The starting design was a 91-residue minibinder modelled against a DUF4242 domain-containing protein from Streptomycetaceae, of which the sequence used may be a single domain.

Target sequence: MYLTKTTVDTPGAAPQSARELHRHLLCSRAGTDCLQHARIDVHEGFVVFNLYVQARDLLDAARVAEQLCCRTMAGAGTCPSWAVRSTEVGP

Starting binder sequence: SSKKLSKLEKIKIIKEKLKELKKLLKAKGYKTKNVDKGIKRLDKVEKKGDDKKIDERALNYALYEASQPVFKIDDEEINEKVNEIIDVIFN

A model of the two together, with the target as the first chain:
Amino acid sequence: MYLTKTTVDTPGAAPQSARELHRHLLCSRAGTDCLQHARIDVHEGFVVFNLYVQARDLLDAARVAEQLCCRTMAGAGTCPSWAVRSTEVGP
Amino acid sequence: SSKKLSKLEKIKIIKEKLKELKKLLKAKGYKTKNVDKGIKRLDKVEKKGDDKKIDERALNYALYEASQPVFKIDDEEINEKVNEIIDVIFN
């Protein structure tokens, strides 16, 4: 079980609620993502995804979490210029 | 490289913040059982470890256990405390 933090830059995006983005996250899940918990914090100009994922190791957790965040951002369609700033695995 | 908190220092700070979170959850009528279990697990990790030999899997599981009730709660005060804890985790 790994906590991951993916930060996504959202330049010029209209404000989006964390609740709406969380719904897109859940709709964007693949059965292999093994997402356990998700918490999204929306800020001006960036979004932070805090995801608990079940993965075999740290690199797999980071990859799965970031890919899910990318699918979420693409599916939401509210910011065409979004870009992943970083993905961290803690602690 | 910048200075960071040791994992042992993180555990101590996170335990105190989880105790504060527990009080807030109880005041708002939420269950605290998983937070209590998480604090007890962190106590065990702290007692067995030093900065060089923290049991990473046990630490990760303790944090996951504590997170279960709060990742689903949409409350501003709870959200602020959870973010403080997450910031310590990723320090």

All structures were computational predictions, and all outcomes were computed at the binding interface rather than measured.

The binder laid its third and fourth helices across the target's strands. From helix 3, Leu59 and Leu63 met the target's terminal Pro91, while Tyr64, Ser67 and Phe71 gathered around target Tyr52. From helix 4, Asn79, Val82 and Asn83 engaged target Arg39, and Phe90 rested on residues from both ends of the target chain. Between these helices, Asp74 formed a salt bridge with target Arg19.

## Variant 1: positions 7 and 69

For binding the target, mutating lysine 7 to arginine and proline 69 to glutamine was predicted to be beneficial. In helix 1, Lys7 had only grazed target Pro91, whereas Arg7 packed against it, as a broad, flat guanidinium group can. Position 69 made no lasting target contact in either form, although removing proline may have eased strain in helix 3. Their contributions were not separated, and both mutations entered the parent sequence, the base for subsequent changes.

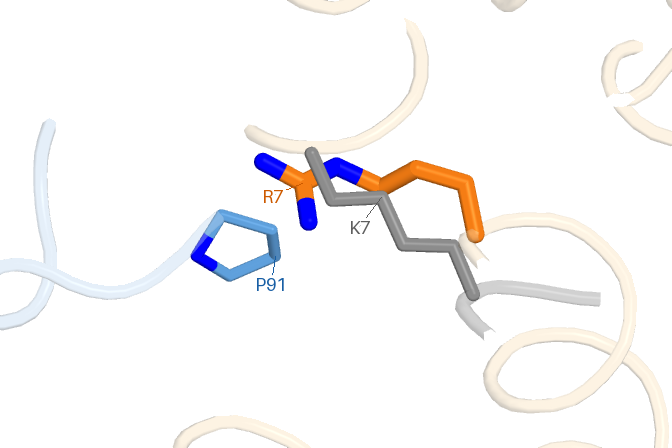
Lysine 7 to arginine beside target Pro91, with the old side chain gray, the new one orange and the target blue. In every panel, a dashed line is a polar contact in that particular model; the text goes by what most predictions agree on, which may be fewer bonds.

## Variant 2: positions 17, 60 and 68

According to the prediction, lysine 17 to arginine, asparagine 60 to valine and glutamine 68 to proline made the binder far better at holding the target. In helix 3, Asn60 had only skimmed the target's chain ends. Val60 packed against target Leu3, Tyr52 and Pro91 and made a backbone hydrogen bond to Tyr52, suggesting that this hydrophobic patch suited a nonpolar side chain. Pro68 lay against target His37, as Gln68 had, and position 17 stayed out of the interface.

Binder Glu56 and Arg57 gained contact with target Pro91 as Leu59 and Ile89 lost it, and Arg57 hydrogen-bonded to the backbone of target Met1. All three mutations were carried forward, though this comparison could not divide the credit.

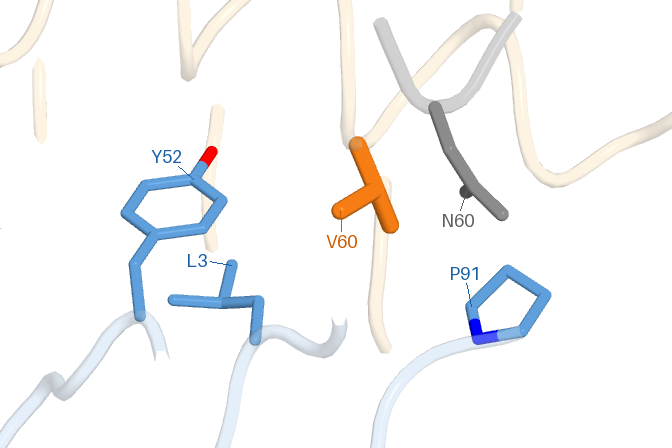
Asparagine 60 to valine with target Leu3, Tyr52 and Pro91, the old binder laid onto the new pose.

## Variant 3: positions 68 and 83

Against the target, the variant with proline 68 to asparagine and asparagine 83 to arginine was predicted to perform far worse than the parent sequence. Asn68 lost proline's contact with target His37. In helix 4, Asn83 had lightly touched target Arg39 and Asp41; Arg83 formed a salt bridge with the aspartate but brought its positive charge close to the arginine. Binder Val60 and Tyr64 also lost their backbone hydrogen bonds to target Tyr52. Repulsion, a shifted helix 3 or both may have been responsible.

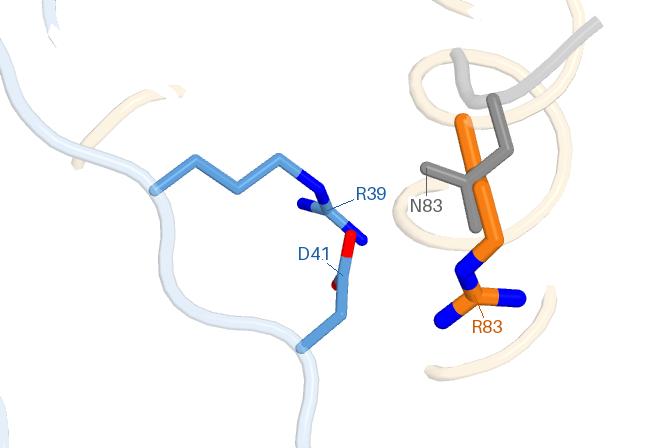
Asparagine 83 to arginine with target Arg39 and Asp41.

## Variant 4: positions 68 and 71

Proline 68 to glutamine with phenylalanine 71 to methionine was strongly detrimental to predicted binding. The Phe71 ring had covered target His37, Ala38, Arg39 and Tyr52, but the flexible methionine only brushed His37, and Gln68 made no lasting contact. The backbone hydrogen bonds to target Tyr52 disappeared again, and binder Tyr61 replaced Arg57 in bonding to target Met1. Reduced packing along helix 3 was a plausible cause.

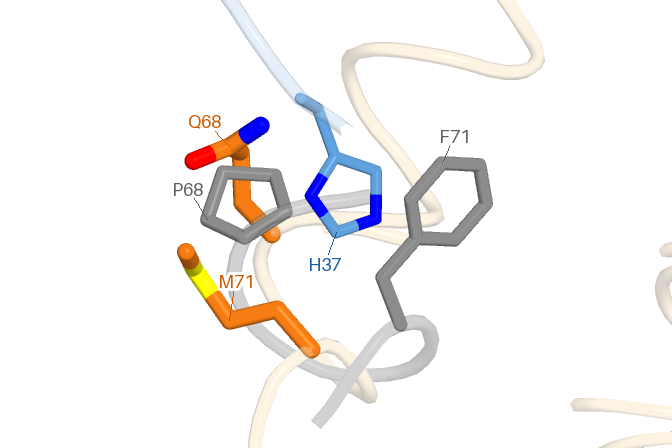
Phenylalanine 71 to methionine and proline 68 to glutamine with target His37, the old binder laid onto the new pose.

## Variant 5: positions 64, 70 and 71

In the prediction, tyrosine 64 to histidine, valine 70 to aspartate and phenylalanine 71 to tryptophan left the binder much worse at holding the target. It could not be placed reliably, so its new contacts were unknown. Tyr64 had packed against target Met1, His37 and Tyr52, sharing the last two with Phe71, while Val70 had grazed target Arg39. Resizing both rings may have spoiled their joint fit.

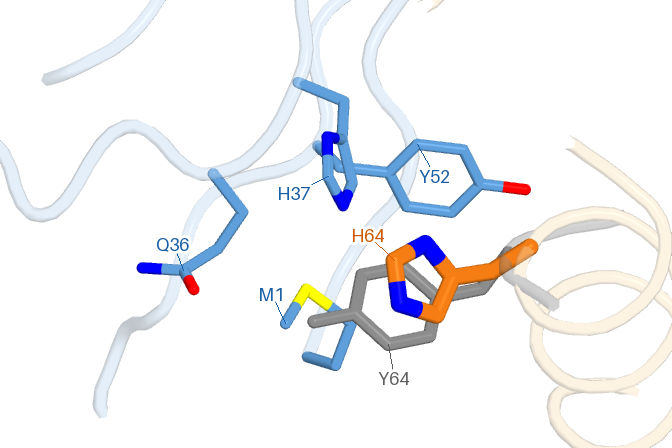
Tyrosine 64 to histidine with target Met1, Gln36, His37 and Tyr52, the variant laid onto the parent's pose.

## Variant 6: positions 67, 71 and 90

The variant combining serine 67 to histidine, phenylalanine 71 to valine and phenylalanine 90 to threonine fell far below the parent sequence in modelled binding. No dependable arrangement of the complex emerged. Ser67 had fitted against target His37 and Tyr52, where histidine might have been too bulky. Valine and threonine were probably too short to replace the two broadly contacting phenylalanine rings.

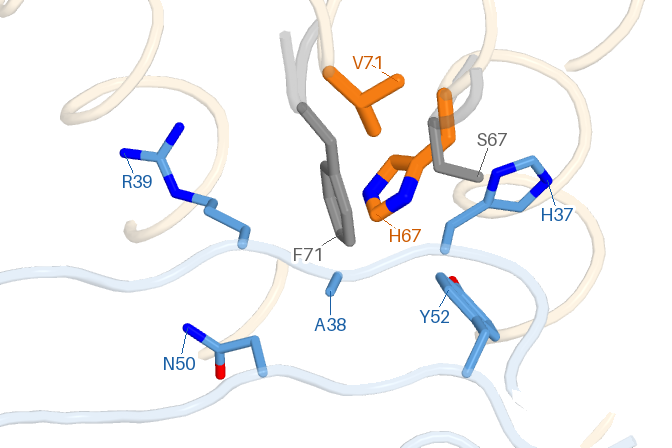
Phenylalanine 71 to valine and serine 67 to histidine with target His37, Ala38, Arg39, Asn50 and Tyr52, the variant laid onto the parent's pose.

## Variant 7: positions 56 and 71

As far as predicted binding went, glutamate 56 to leucine with phenylalanine 71 to tryptophan was highly detrimental. Glu56 had packed against target Pro91 and Phe71 against the strands, but the variant's position on the target was uncertain. Tryptophan's larger ring may not have fitted the phenylalanine site, although the leucine could also have contributed.

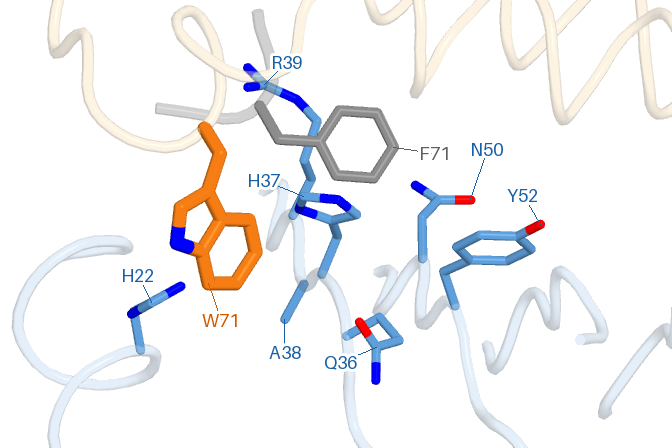
Phenylalanine 71 to tryptophan among target residues including His22, His37, Arg39 and Tyr52.

## Variant 8: position 63

Leucine 63 to lysine alone was predicted to make the binder far worse at holding the target. Leu63 had packed against target Tyr52 from the middle of helix 3, and with lysine no trustworthy placement was found. The likely difficulty was putting a charged group, which favors water, into a hydrophobic part of the interface.

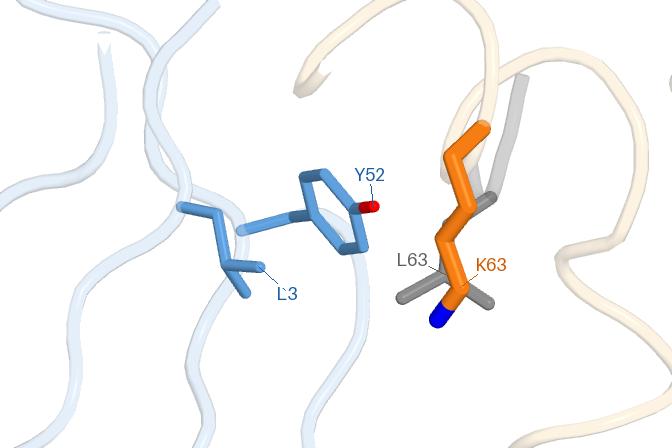
Leucine 63 to lysine with target Leu3 and Tyr52, the variant laid onto the parent's pose.

## Variant 9: position 45

Against the target, the valine 45 to alanine variant was predicted to perform better than the parent sequence. Neither residue at this helix 2 position made steady contact with the target, so contacts did not explain the gain. Alanine favors helices more than valine does and may have helped the binder's own fold. The mutation joined the parent sequence.

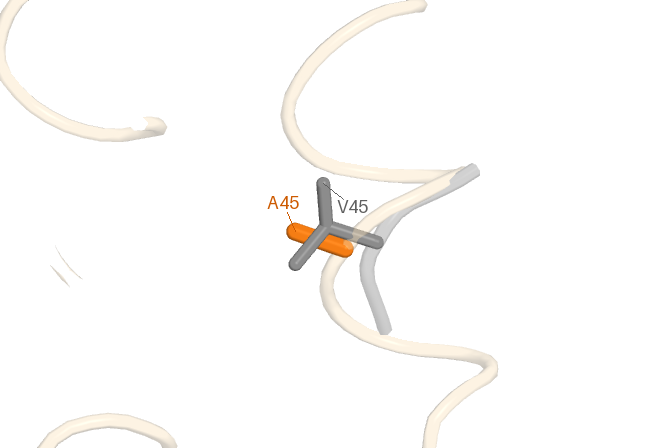
Valine 45 to alanine, with no target residue near enough to be drawn.

## Variant 10: positions 50 and 68

For computed binding, aspartate 50 to glutamate with proline 68 to glutamine was very damaging. Loop position 50 stayed out of the interface, while Gln68 gave up proline's packing against target His37. Binder Tyr64 also lost contact with that histidine, Leu63 with target Tyr52, and Arg57 lost its hydrogen bond to target Met1, suggesting a disturbance along helix 3.

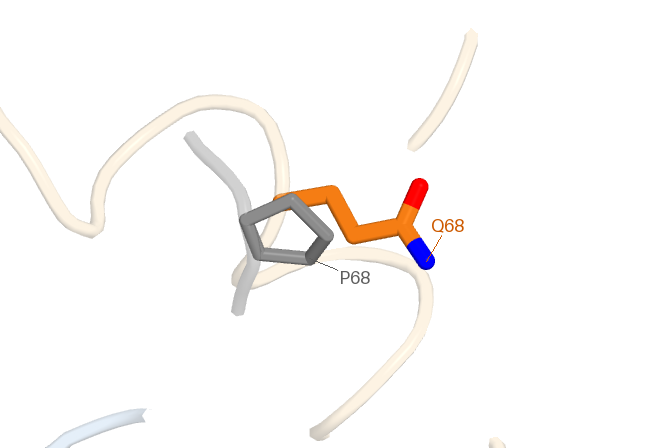
Proline 68 to glutamine, the old binder laid onto the new pose, with no target residue near enough to be drawn.

## Variant 11: positions 50, 85 and 87

According to the prediction, aspartate 50 to glutamate, isoleucine 85 to alanine and aspartate 87 to glutamate greatly weakened the binder's hold. Of the original residues, only Asp87 had even brushed the target, at Lys5, and none of the replacements made steady contact. Binder Asn83 lost its hydrogen bond to target Arg39. These small changes did not readily explain so large a decline; shortening Ile85 may have loosened the support for helix 4.

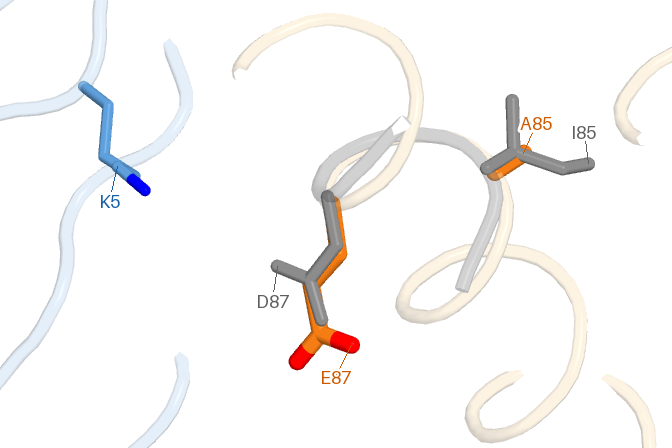
Aspartate 87 to glutamate and isoleucine 85 to alanine with target Lys5.

## Variant 12: positions 59, 68 and 87

The variant with leucine 59 to isoleucine, proline 68 to glutamine and aspartate 87 to glutamate performed far worse than the parent sequence in the prediction. Position 59 had no steady contact before or after, and this time the longer Glu87 formed a salt bridge with target Lys5. However, Gln68 left target His37, and binder Val60 and Tyr64 lost their backbone hydrogen bonds to target Tyr52. The salt bridge and other new contacts apparently did not compensate.

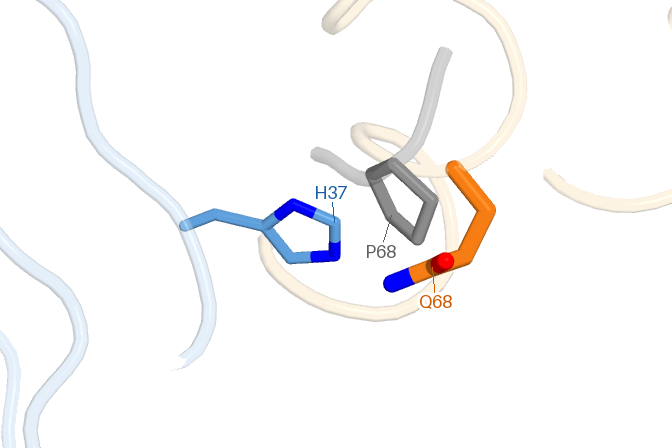
Proline 68 to glutamine with target His37.

## Variant 13: position 68

On its own, proline 68 to glutamine was strongly detrimental to predicted binding. Position 68 lost contact with target His37, neighboring Ser67 came away from target His37 and Tyr52, and Arg57 no longer bonded to target Met1. This mutation could therefore have accounted for the declines in variants 4, 10 and 12. Because glutamine had reached His37 before variant 2, proline's value may have lain in shaping helix 3 for the later pose through its constrained backbone.

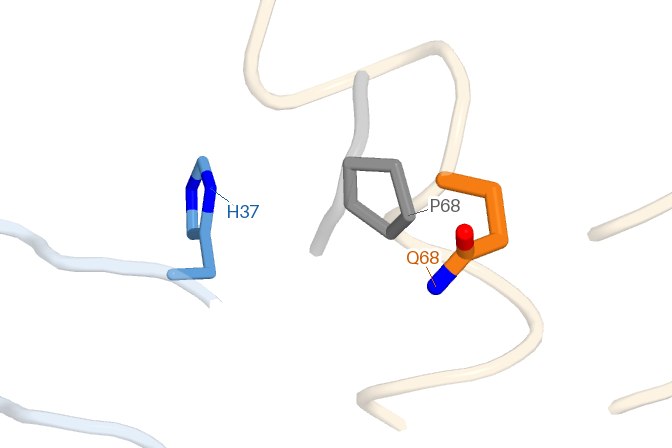
Proline 68 to glutamine beside target His37.

## Variant 14: positions 71 and 87

Phenylalanine 71 to glycine and aspartate 87 to serine were predicted to leave the binder much less able to hold the target. Lacking a side chain, Gly71 kept only a glancing contact with target His37, and Ser87 lost the marginal one with target Lys5. The hydrogen bonds from helix 3 to target Met1 and Tyr52 also vanished. Removal of the ring was the likelier cause, though it was not isolated.

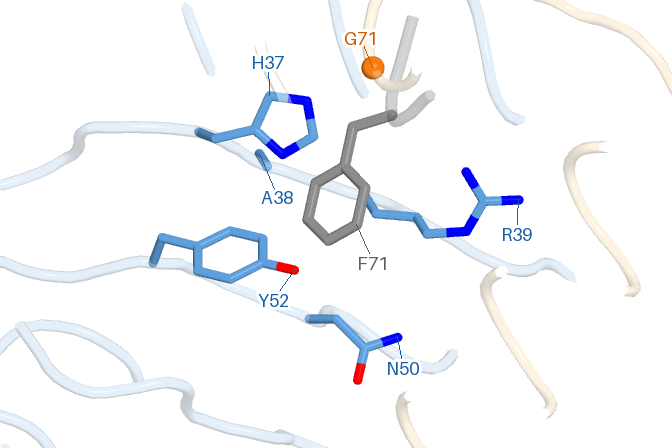
Phenylalanine 71 to glycine with target His37, Ala38, Arg39, Asn50 and Tyr52.

## Variant 15: position 79

Against the target, the asparagine 79 to lysine variant was computed to fare far worse than the parent sequence. In helix 4, Asn79 had both packed against target Arg39 and made a backbone hydrogen bond to it. Lys79 kept the bond but lost the packing, plausibly because the two positive side chains repelled each other.

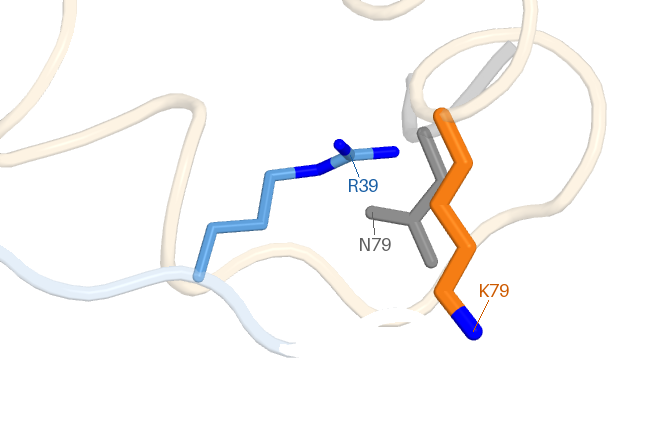
Asparagine 79 to lysine with target Arg39.

## Variant 16: positions 57, 64 and 90

For predicted binding, arginine 57 to tyrosine, tyrosine 64 to tryptophan and phenylalanine 90 to tyrosine were together severely detrimental. The complex could not be modelled with confidence. Arg57 had hydrogen-bonded to the backbone of target Met1 and Pro91, a role tyrosine would struggle to reproduce. Tyr64 and Phe90 had both packed extensively, perhaps leaving little room for a larger ring or an added hydroxyl.

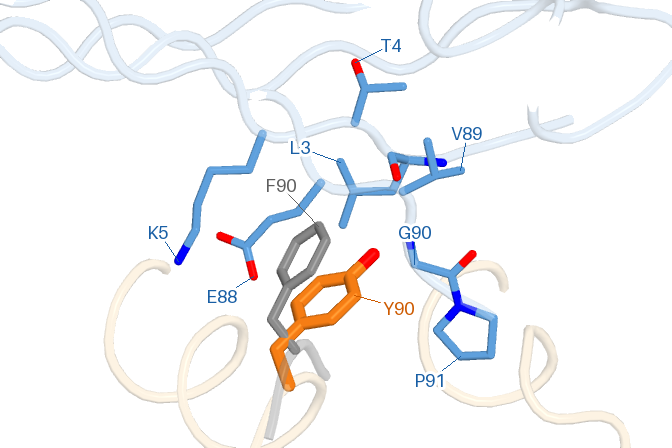
Phenylalanine 90 to tyrosine with target Leu3 to Lys5 and Glu88 to Pro91, the variant laid onto the parent's pose.

## Final design and target preferences

The best design was variant 9, which carried Arg7, Arg17, Ala45, Val60, Pro68 and Gln69. Its interface was modelled confidently, and its predicted binding was far better than that of the starting design.

Final binder sequence: SSKKLSRLEKIKIIKERLKELKKLLKAKGYKTKNVDKGIKRLDKAEKKGDDKKIDERALVYALYEASPQVFKIDDEEINEKVNEIIDVIFN

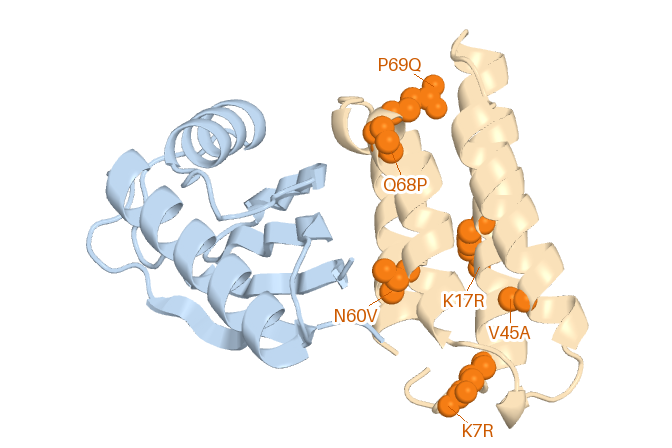
The whole final complex, with the target pale blue, the binder pale orange and side chains that differ from the start as orange spheres.

The predictions favored a largely nonpolar helix 3 face centered on target Tyr52 and His37: aliphatic residues at binder positions 60 and 63, tyrosine at 64, a small residue at 67, proline at 68 and phenylalanine at 71. Every replacement of Phe71 fared poorly, though always alongside other mutations. Near the target's chain ends, the favored design used Arg57 for hydrogen bonds and Phe90 for broad packing. It met target Arg39 with neutral Asn79, Val82 and Asn83, and target Arg19 with acidic Asp74, a residue that was never varied.

The predictions disfavored lysine at binder position 63, positive charge near target Arg39, loss of Pro68, and combinations that altered the rings at 64, 71 or 90. New salt bridges did not rescue variants in which helix 3 had lost contacts with target His37 and Tyr52.